Designing a minibinder against a Pristionchus BRCT domain-containing protein

This site on a BRCT domain-containing protein from Pristionchus poses a problem of mixed chemistry. Nonpolar proline, isoleucine and leucine lie among serine, threonine, histidine and arginine, spread over loops and helix. A binder has to cover the greasy surface while leaving the polar groups a partner or access to water.

Target sequence: MRITVGLSCPDTVVTALRSFGHRSVHPISPTTELLIATSVQDRAYRSAISLGIPVILPEGLVQNITEDTINAHRLPIFAGLRVATSGFHAAERDRIERFVRENGGTISSISSASHIVLDPVGVVSRPQKEQNILSPEWIRECEDLGWCANECNFLIKNKLKRRSARRRGQCESGDSV

Starting binder, 72 residues: MEYELVAFAKLKDFILLIYQKPGTDDFRFFFYDKKTGEMKELSLSEFQKLKQKYPELRNLDPNNPTIIQNNQ

Predicted complex (target, then binder):
Amino acid sequence: MRITVGLSCPDTVVTALRSFGHRSVHPISPTTELLIATSVQDRAYRSAISLGIPVILPEGLVQNITEDTINAHRLPIFAGLRVATSGFHAAERDRIERFVRENGGTISSISSASHIVLDPVGVVSRPQKEQNILSPEWIRECEDLGWCANECNFLIKNKLKRRSARRRGQCESGDSV
Amino acid sequence: MEYELVAFAKLKDFILLIYQKPGTDDFRFFFYDKKTGEMKELSLSEFQKLKQKYPELRNLDPNNPTIIQNNQ
């Protein structure tokens, strides 16, 4: 089988691939039949999705890879992502966090997150350049697609921290969390 | 860093692909024949000739490549 091993994978995956008699293809191409990755942030992930190449976890690497093997080991929607939420009521926050956890993601603090899902009323006080700040629609699109939706269509500008006379300790929103 | 696939266009009979060394102007162009399953590297000149021949390739740009998603 022609397999691309994503850079998200440990080096041992390439060794195991060859011991099973599969052929390594690098970089990803239309000749790739399967991508092995541990994170949806793998550089090959977007190309695989766009080319219709299935993406599986290293655990699915066996000598005889079938459609059942692929289906059982598909890379989860949020694999490798650290996700935080801001500005949601408890019920909606819990629903988003559950969906993220059930689909391979990790819930983190805002400061540690790769992805921040921001309710329209929420604020991220000190966003880092590397962080994706996303509308909740991104979560819905991921659910509808069954893979990690491209962040670019869901990026939002973080609201500026208010400089009004309102004191920090009197702010009713969660924007200082 | 190795080359990465940064853009492609799917046509009826072939896929035209652009690879880039990240952070550089170092691009490589490939033609994938859907009927044979074979890939062939193209010169920039050959790539540009294909763009002239097929209007669907108009937006595929080696200096500002984008992923061309035609549903397939």

All structures and binding effects described here are computed, not measured in a laboratory. Each mutant is compared with the template, the best design so far, beginning with the starting binder.

1. The binder's Met1 lies in a loop and has no steady target contact. What does M1D do to the predicted affinity? Prediction: Lowers it sharply. The model cannot place the mutant on the target with confidence, and the contacts do not explain why.

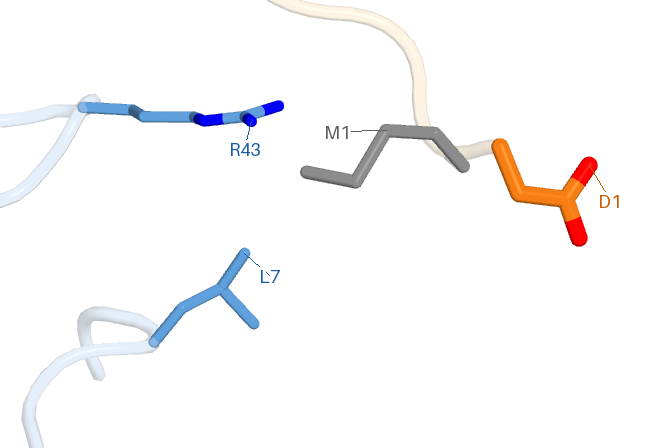
M1D overlaid on the template's pose near target Leu7 and Arg43, with the old side chain gray, the new one orange and target residues blue. The close-ups each come from a single predicted structure, whose polar contacts are dashed; the description keeps to bonds found in a majority of the models.

2. Glu4, on the binder's first strand, rests against target Arg43 and forms a salt bridge with it. True or false: the E4I mutant is expected to bind less tightly than the template. Prediction: True, it binds less tightly. No reliable binding arrangement emerges, plausibly because isoleucine cannot replace the carboxylate's polar interactions.

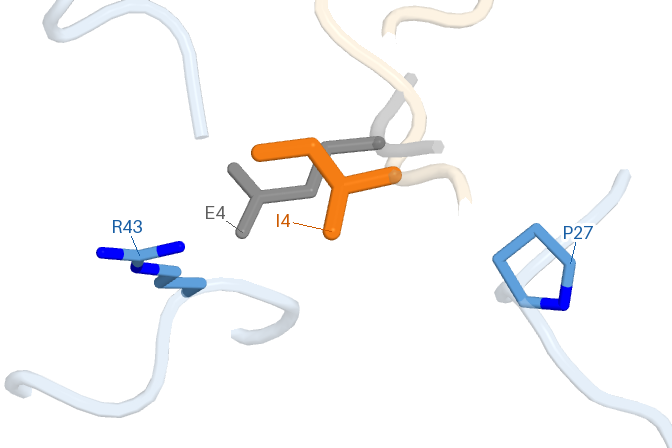
E4I beside target Pro27 and Arg43.

3. Leu5, also on the binder's first strand, lies against target Ile28. Could L5F cost the binder some of its modelled grip? Prediction: Yes, the grip loosens greatly. The mutant's placement is uncertain. Phenylalanine is still hydrophobic, so its larger, flat ring may simply be a poor fit.

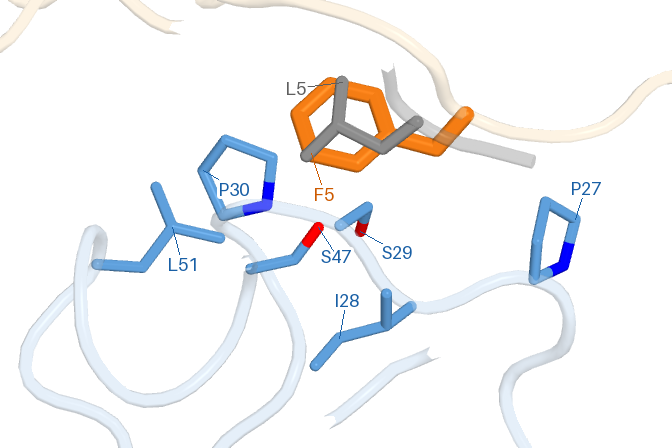
L5F among target residues including Ile28, Ser47 and Leu51.

4. Binder Leu5 meets target Ile28, Ile15 on the second strand meets target Pro30, and Ile67 on the fifth grazes target Ser50. What does L5Q/I15M/I67L do to the computed affinity? Prediction: Lowers it substantially. No dependable complex is found. Disturbed hydrophobic packing is a likely cause, but the blame cannot be assigned to one mutation.

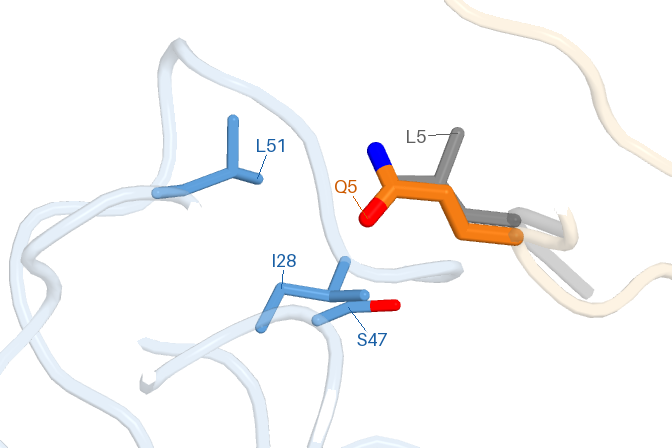
L5Q overlaid on the template's pose, with target Ile28, Ser47 and Leu51.

5. Phe8, on the binder's first strand, leans on Ser50 and Leu51 in a target helix. True or false: F8H weakens predicted binding. Prediction: False; the mutant binds more tightly and becomes the template. The binder shifts, and His8 keeps the Leu51 contact while hydrogen bonding to Ser50. A polar ring probably suits this half-polar patch better than a hydrocarbon ring does.

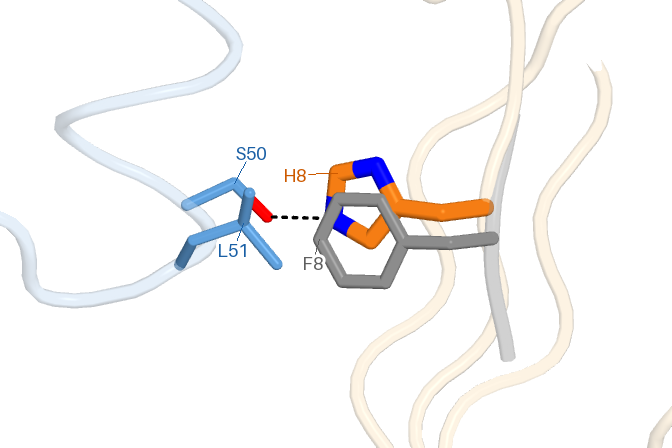
F8H beside target Ser50 and Leu51.

6. Lys10, on the binder's first strand, hydrogen bonds to the backbone of target Ser50. Could K10L loosen the modelled grip? Prediction: No, the grip stays about as before, and the template keeps lysine. Leu10 only brushes target Ser50 and Leu51, which suggests that the lost hydrogen bond contributes little net benefit.

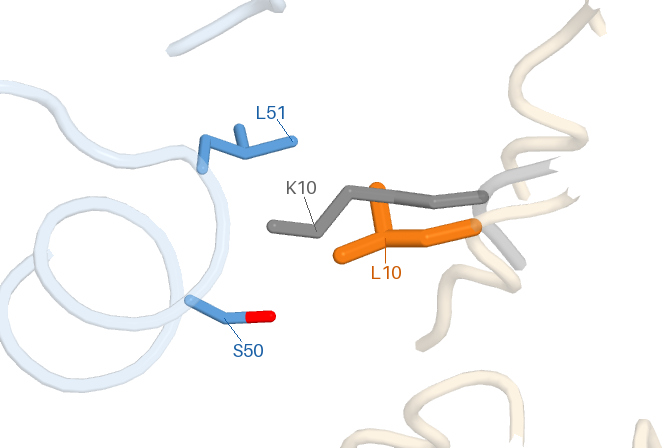
K10L beside target Ser50 and Leu51.

7. K10R replaces the same lysine, the partner of the target's Ser50 backbone, with another positive residue. What does it do to the expected affinity? Prediction: Lowers it. Arg10 retains the hydrogen bond, but the binder moves. Accommodating the broader guanidinium group may compromise the fit elsewhere.

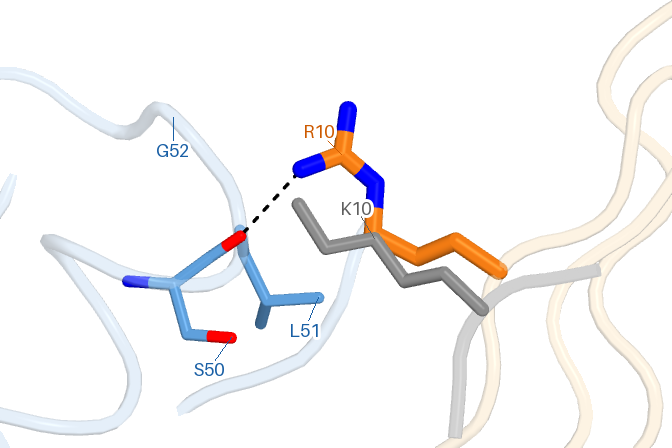
K10R with target Ser50, Leu51 and Gly52.

8. L5V shortens the binder side chain that contacts target Ile28. True or false: this mutant is predicted to bind less tightly than the template. Prediction: True, far less tightly. Its position on the target is unresolved. Since larger and smaller hydrophobic residues both fail, leucine's reach and shape appear to matter.

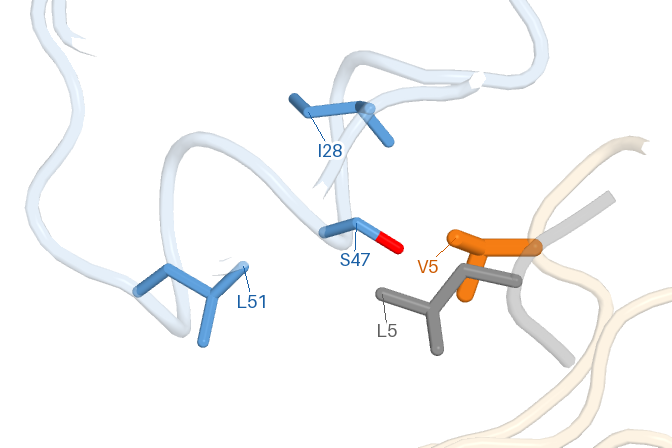
L5V with target Ile28, Ser47 and Leu51.

9. The binder's Ile15 sits against Pro30 in a target loop. Could I15L cost some of the computed grip? Prediction: Yes, a great deal. The model offers no trustworthy placement. The two residues are isomers, so isoleucine's branching near the backbone may fit the proline better or help support the strand.

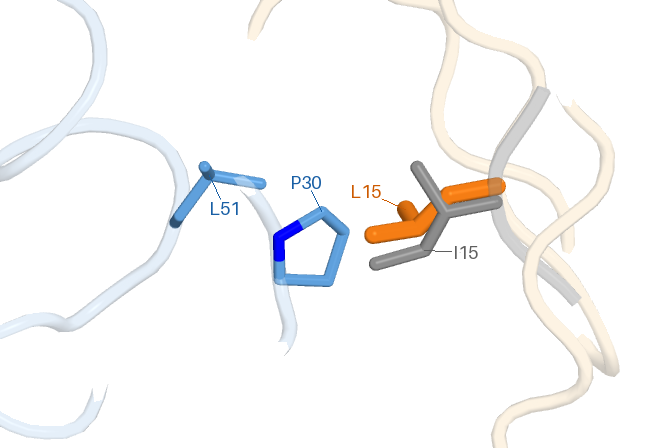
I15L beside target Pro30 and Leu51.

10. Tyr19, on the binder's second strand, contacts target Pro27 and hydrogen bonds to the backbone of target Ile28. What does Y19Q do to the predicted affinity? Prediction: Raises it, and Y19Q joins F8H in the template. Gln19 keeps only the Pro27 contact, and the binder repositions. Its Glu4 leaves target Arg43 to hydrogen bond with target His26, which also gains a backbone hydrogen bond from binder Tyr3. The smaller residue seems to allow a better arrangement elsewhere.

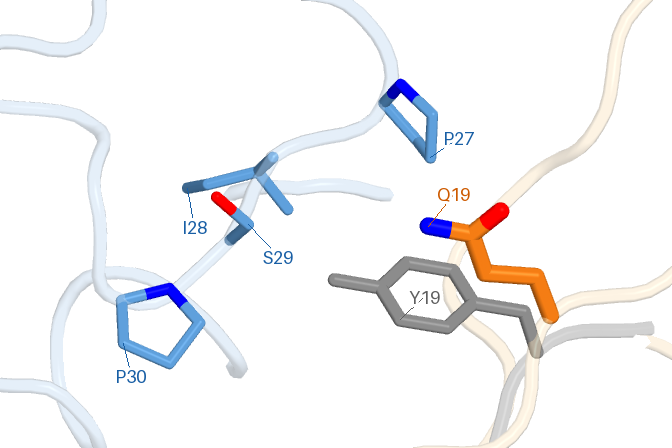
Y19Q along target Pro27, Ile28, Ser29 and Pro30.

11. Binder Glu4 now hydrogen bonds to target His26. True or false: E4A weakens modelled binding. Prediction: True, and by a wide margin. The mutant has no well-defined place on the target. Alanine's methyl group cannot form that bond, which probably contributes to the loss.

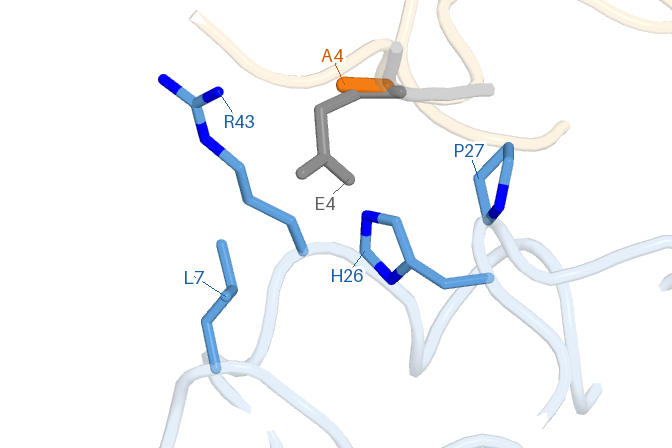
E4A overlaid on the template's pose, with target Leu7, His26, Pro27 and Arg43.

12. Asn59 lies in a binder loop without lasting target contact. Could N59G loosen the expected grip? Prediction: No, the grip is essentially unchanged, and the mutation is not adopted here. Gly59 makes no steady contact either, consistent with a position that matters little to the interface.

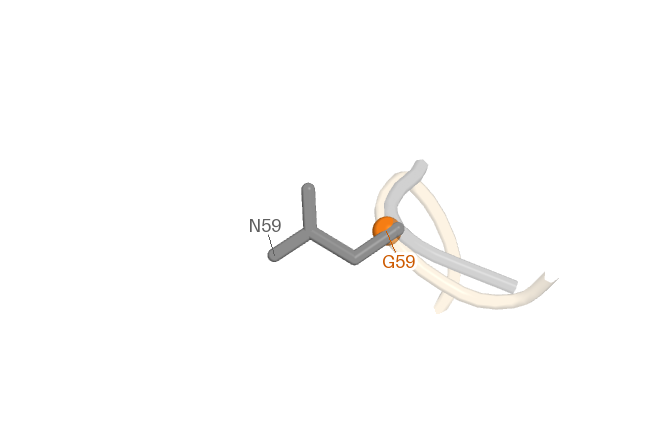
N59G, with no target residue near enough to be drawn.

13. In the binder, Val6 on the first strand and Asn59 in its loop lack steady target contacts, while Gln69 on the fifth strand skims target Ser50. What does V6I/N59G/Q69N do to the computed affinity? Prediction: Raises it, and all three mutations enter the template. None of the new residues steadily touches the target, so the contacts leave the gain unexplained. N59G was neutral alone, which points to the other mutations or to the combination.

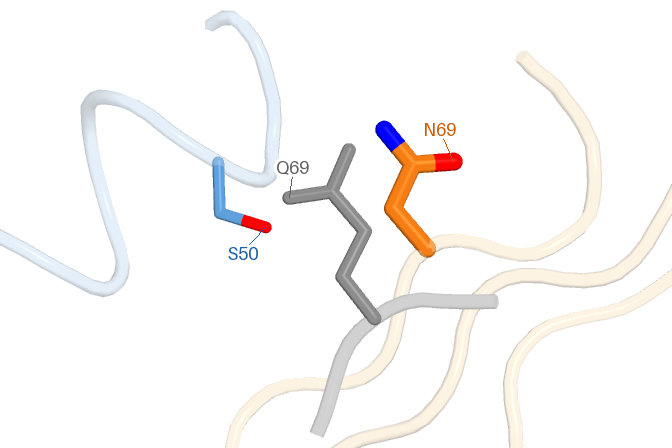
Q69N near target Ser50.

14. Asn64, another binder loop residue, has no persistent partner on the target. True or false: the N64V mutant is expected to bind less tightly than the template. Prediction: True, much less tightly. Val64 has no steady partner either, but binder Lys10 stops packing against target Ser50. That small change hardly explains so large a loss; an altered loop shape is one possibility.

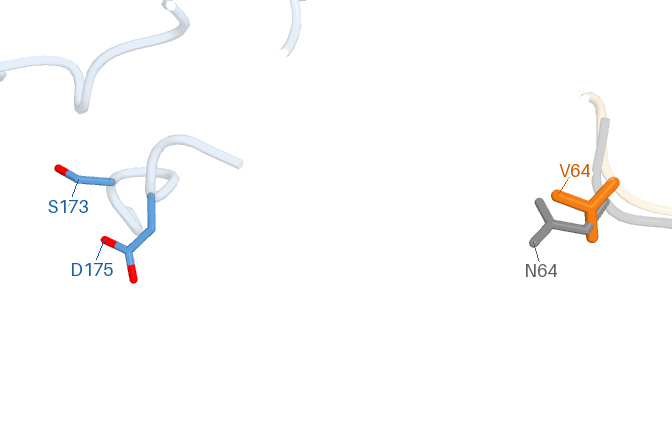
N64V with target Ser173 and Asp175.

15. Binder Gln19 rests on target Pro27. Could restoring tyrosine with Q19Y cost some of the modelled grip? Prediction: Yes, the grip loosens. Tyr19 keeps that contact and regains its hydrogen bond to the backbone of target Ile28, but binder Tyr3 and Glu4 lose theirs to target His26. This supports the inference that the arrangement around His26 is worth more than tyrosine's own bond.

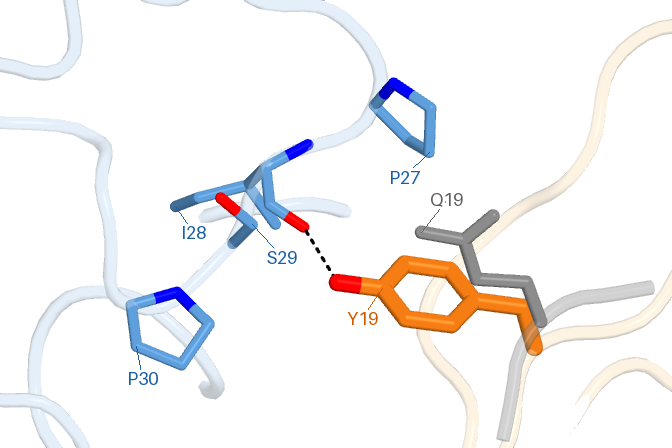
Q19Y along target Pro27, Ile28, Ser29 and Pro30.

16. E4V puts a branched, nonpolar side chain in place of the binder glutamate that bonds to target His26. What does it do to the predicted affinity? Prediction: Lowers it steeply. The model settles on no reliable complex. Valine generally suits strands, so the missing carboxylate is the likelier cause, as with isoleucine and alanine.

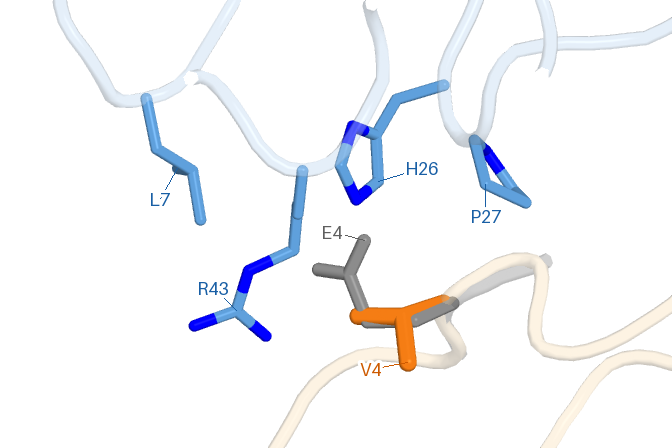
E4V overlaid on the template's pose, with target Leu7, His26, Pro27 and Arg43.

17. Glu2, in a binder loop, lies against target His26 and, like Glu4, hydrogen bonds to it. Binder Ile15 touches target Pro30 and Leu51. True or false: E2R/E4S/I15G weakens computed binding. Prediction: True, severely. No convincing placement results. The mutant removes two carboxylates and a hydrophobic side chain at once; each loss could matter, but their effects cannot be separated.

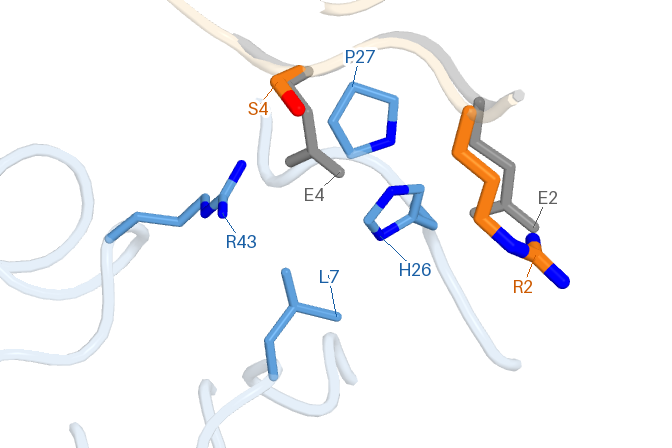
E2R/E4S overlaid on the template's pose, with target Leu7, His26, Pro27 and Arg43.

The best design overall is mutant 13, which carries V6I/F8H/Y19Q/N59G/Q69N relative to the starting binder. It is predicted to bind far better than the start, and its interface is modelled with confidence.

Final sequence: MEYELIAHAKLKDFILLIQQKPGTDDFRFFFYDKKTGEMKELSLSEFQKLKQKYPELRGLDPNNPTIINNNQ

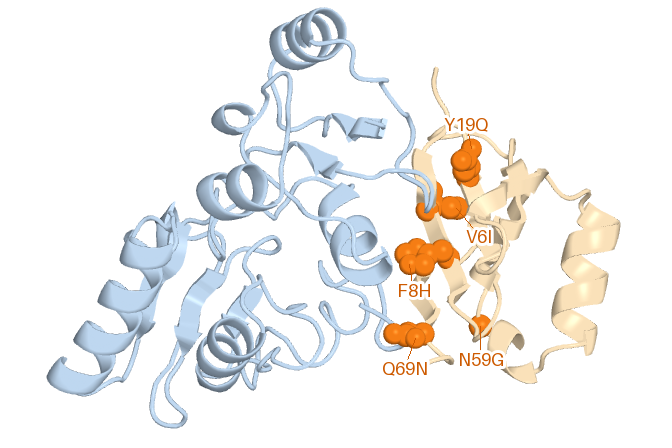
The final complex, with the target pale blue, the binder pale orange and the side chains changed by V6I/F8H/Y19Q/N59G/Q69N as orange spheres.

What does this target want from a binder? The predictions favor closely fitted hydrophobic contacts accompanied by polar partners. Binder Leu5 covers target Ile28, while binder Ile15, Leu17 and Tyr32 gather around target Pro30. Binder Met39 meets target Ser29, and binder Ile67 meets target Arg46 and Ser50. Of these binder residues, only Leu5 and Ile15 are tested singly, and even conservative replacements greatly weaken predicted binding.

At the target's Ser50 and Leu51, the predictions favor histidine at binder position 8, a ring that can both pack and hydrogen bond. Target His26 is engaged by binder Glu2, Tyr3 and Glu4, an arrangement apparently helped by glutamine at position 19.

In the binder, the predictions argue against nonpolar residues at position 4, reshaped side chains at 5 and 15, arginine at 10 and tyrosine at 19. They also disfavor aspartate at 1 and valine at 64, so a position without steady target contact is not necessarily free to change.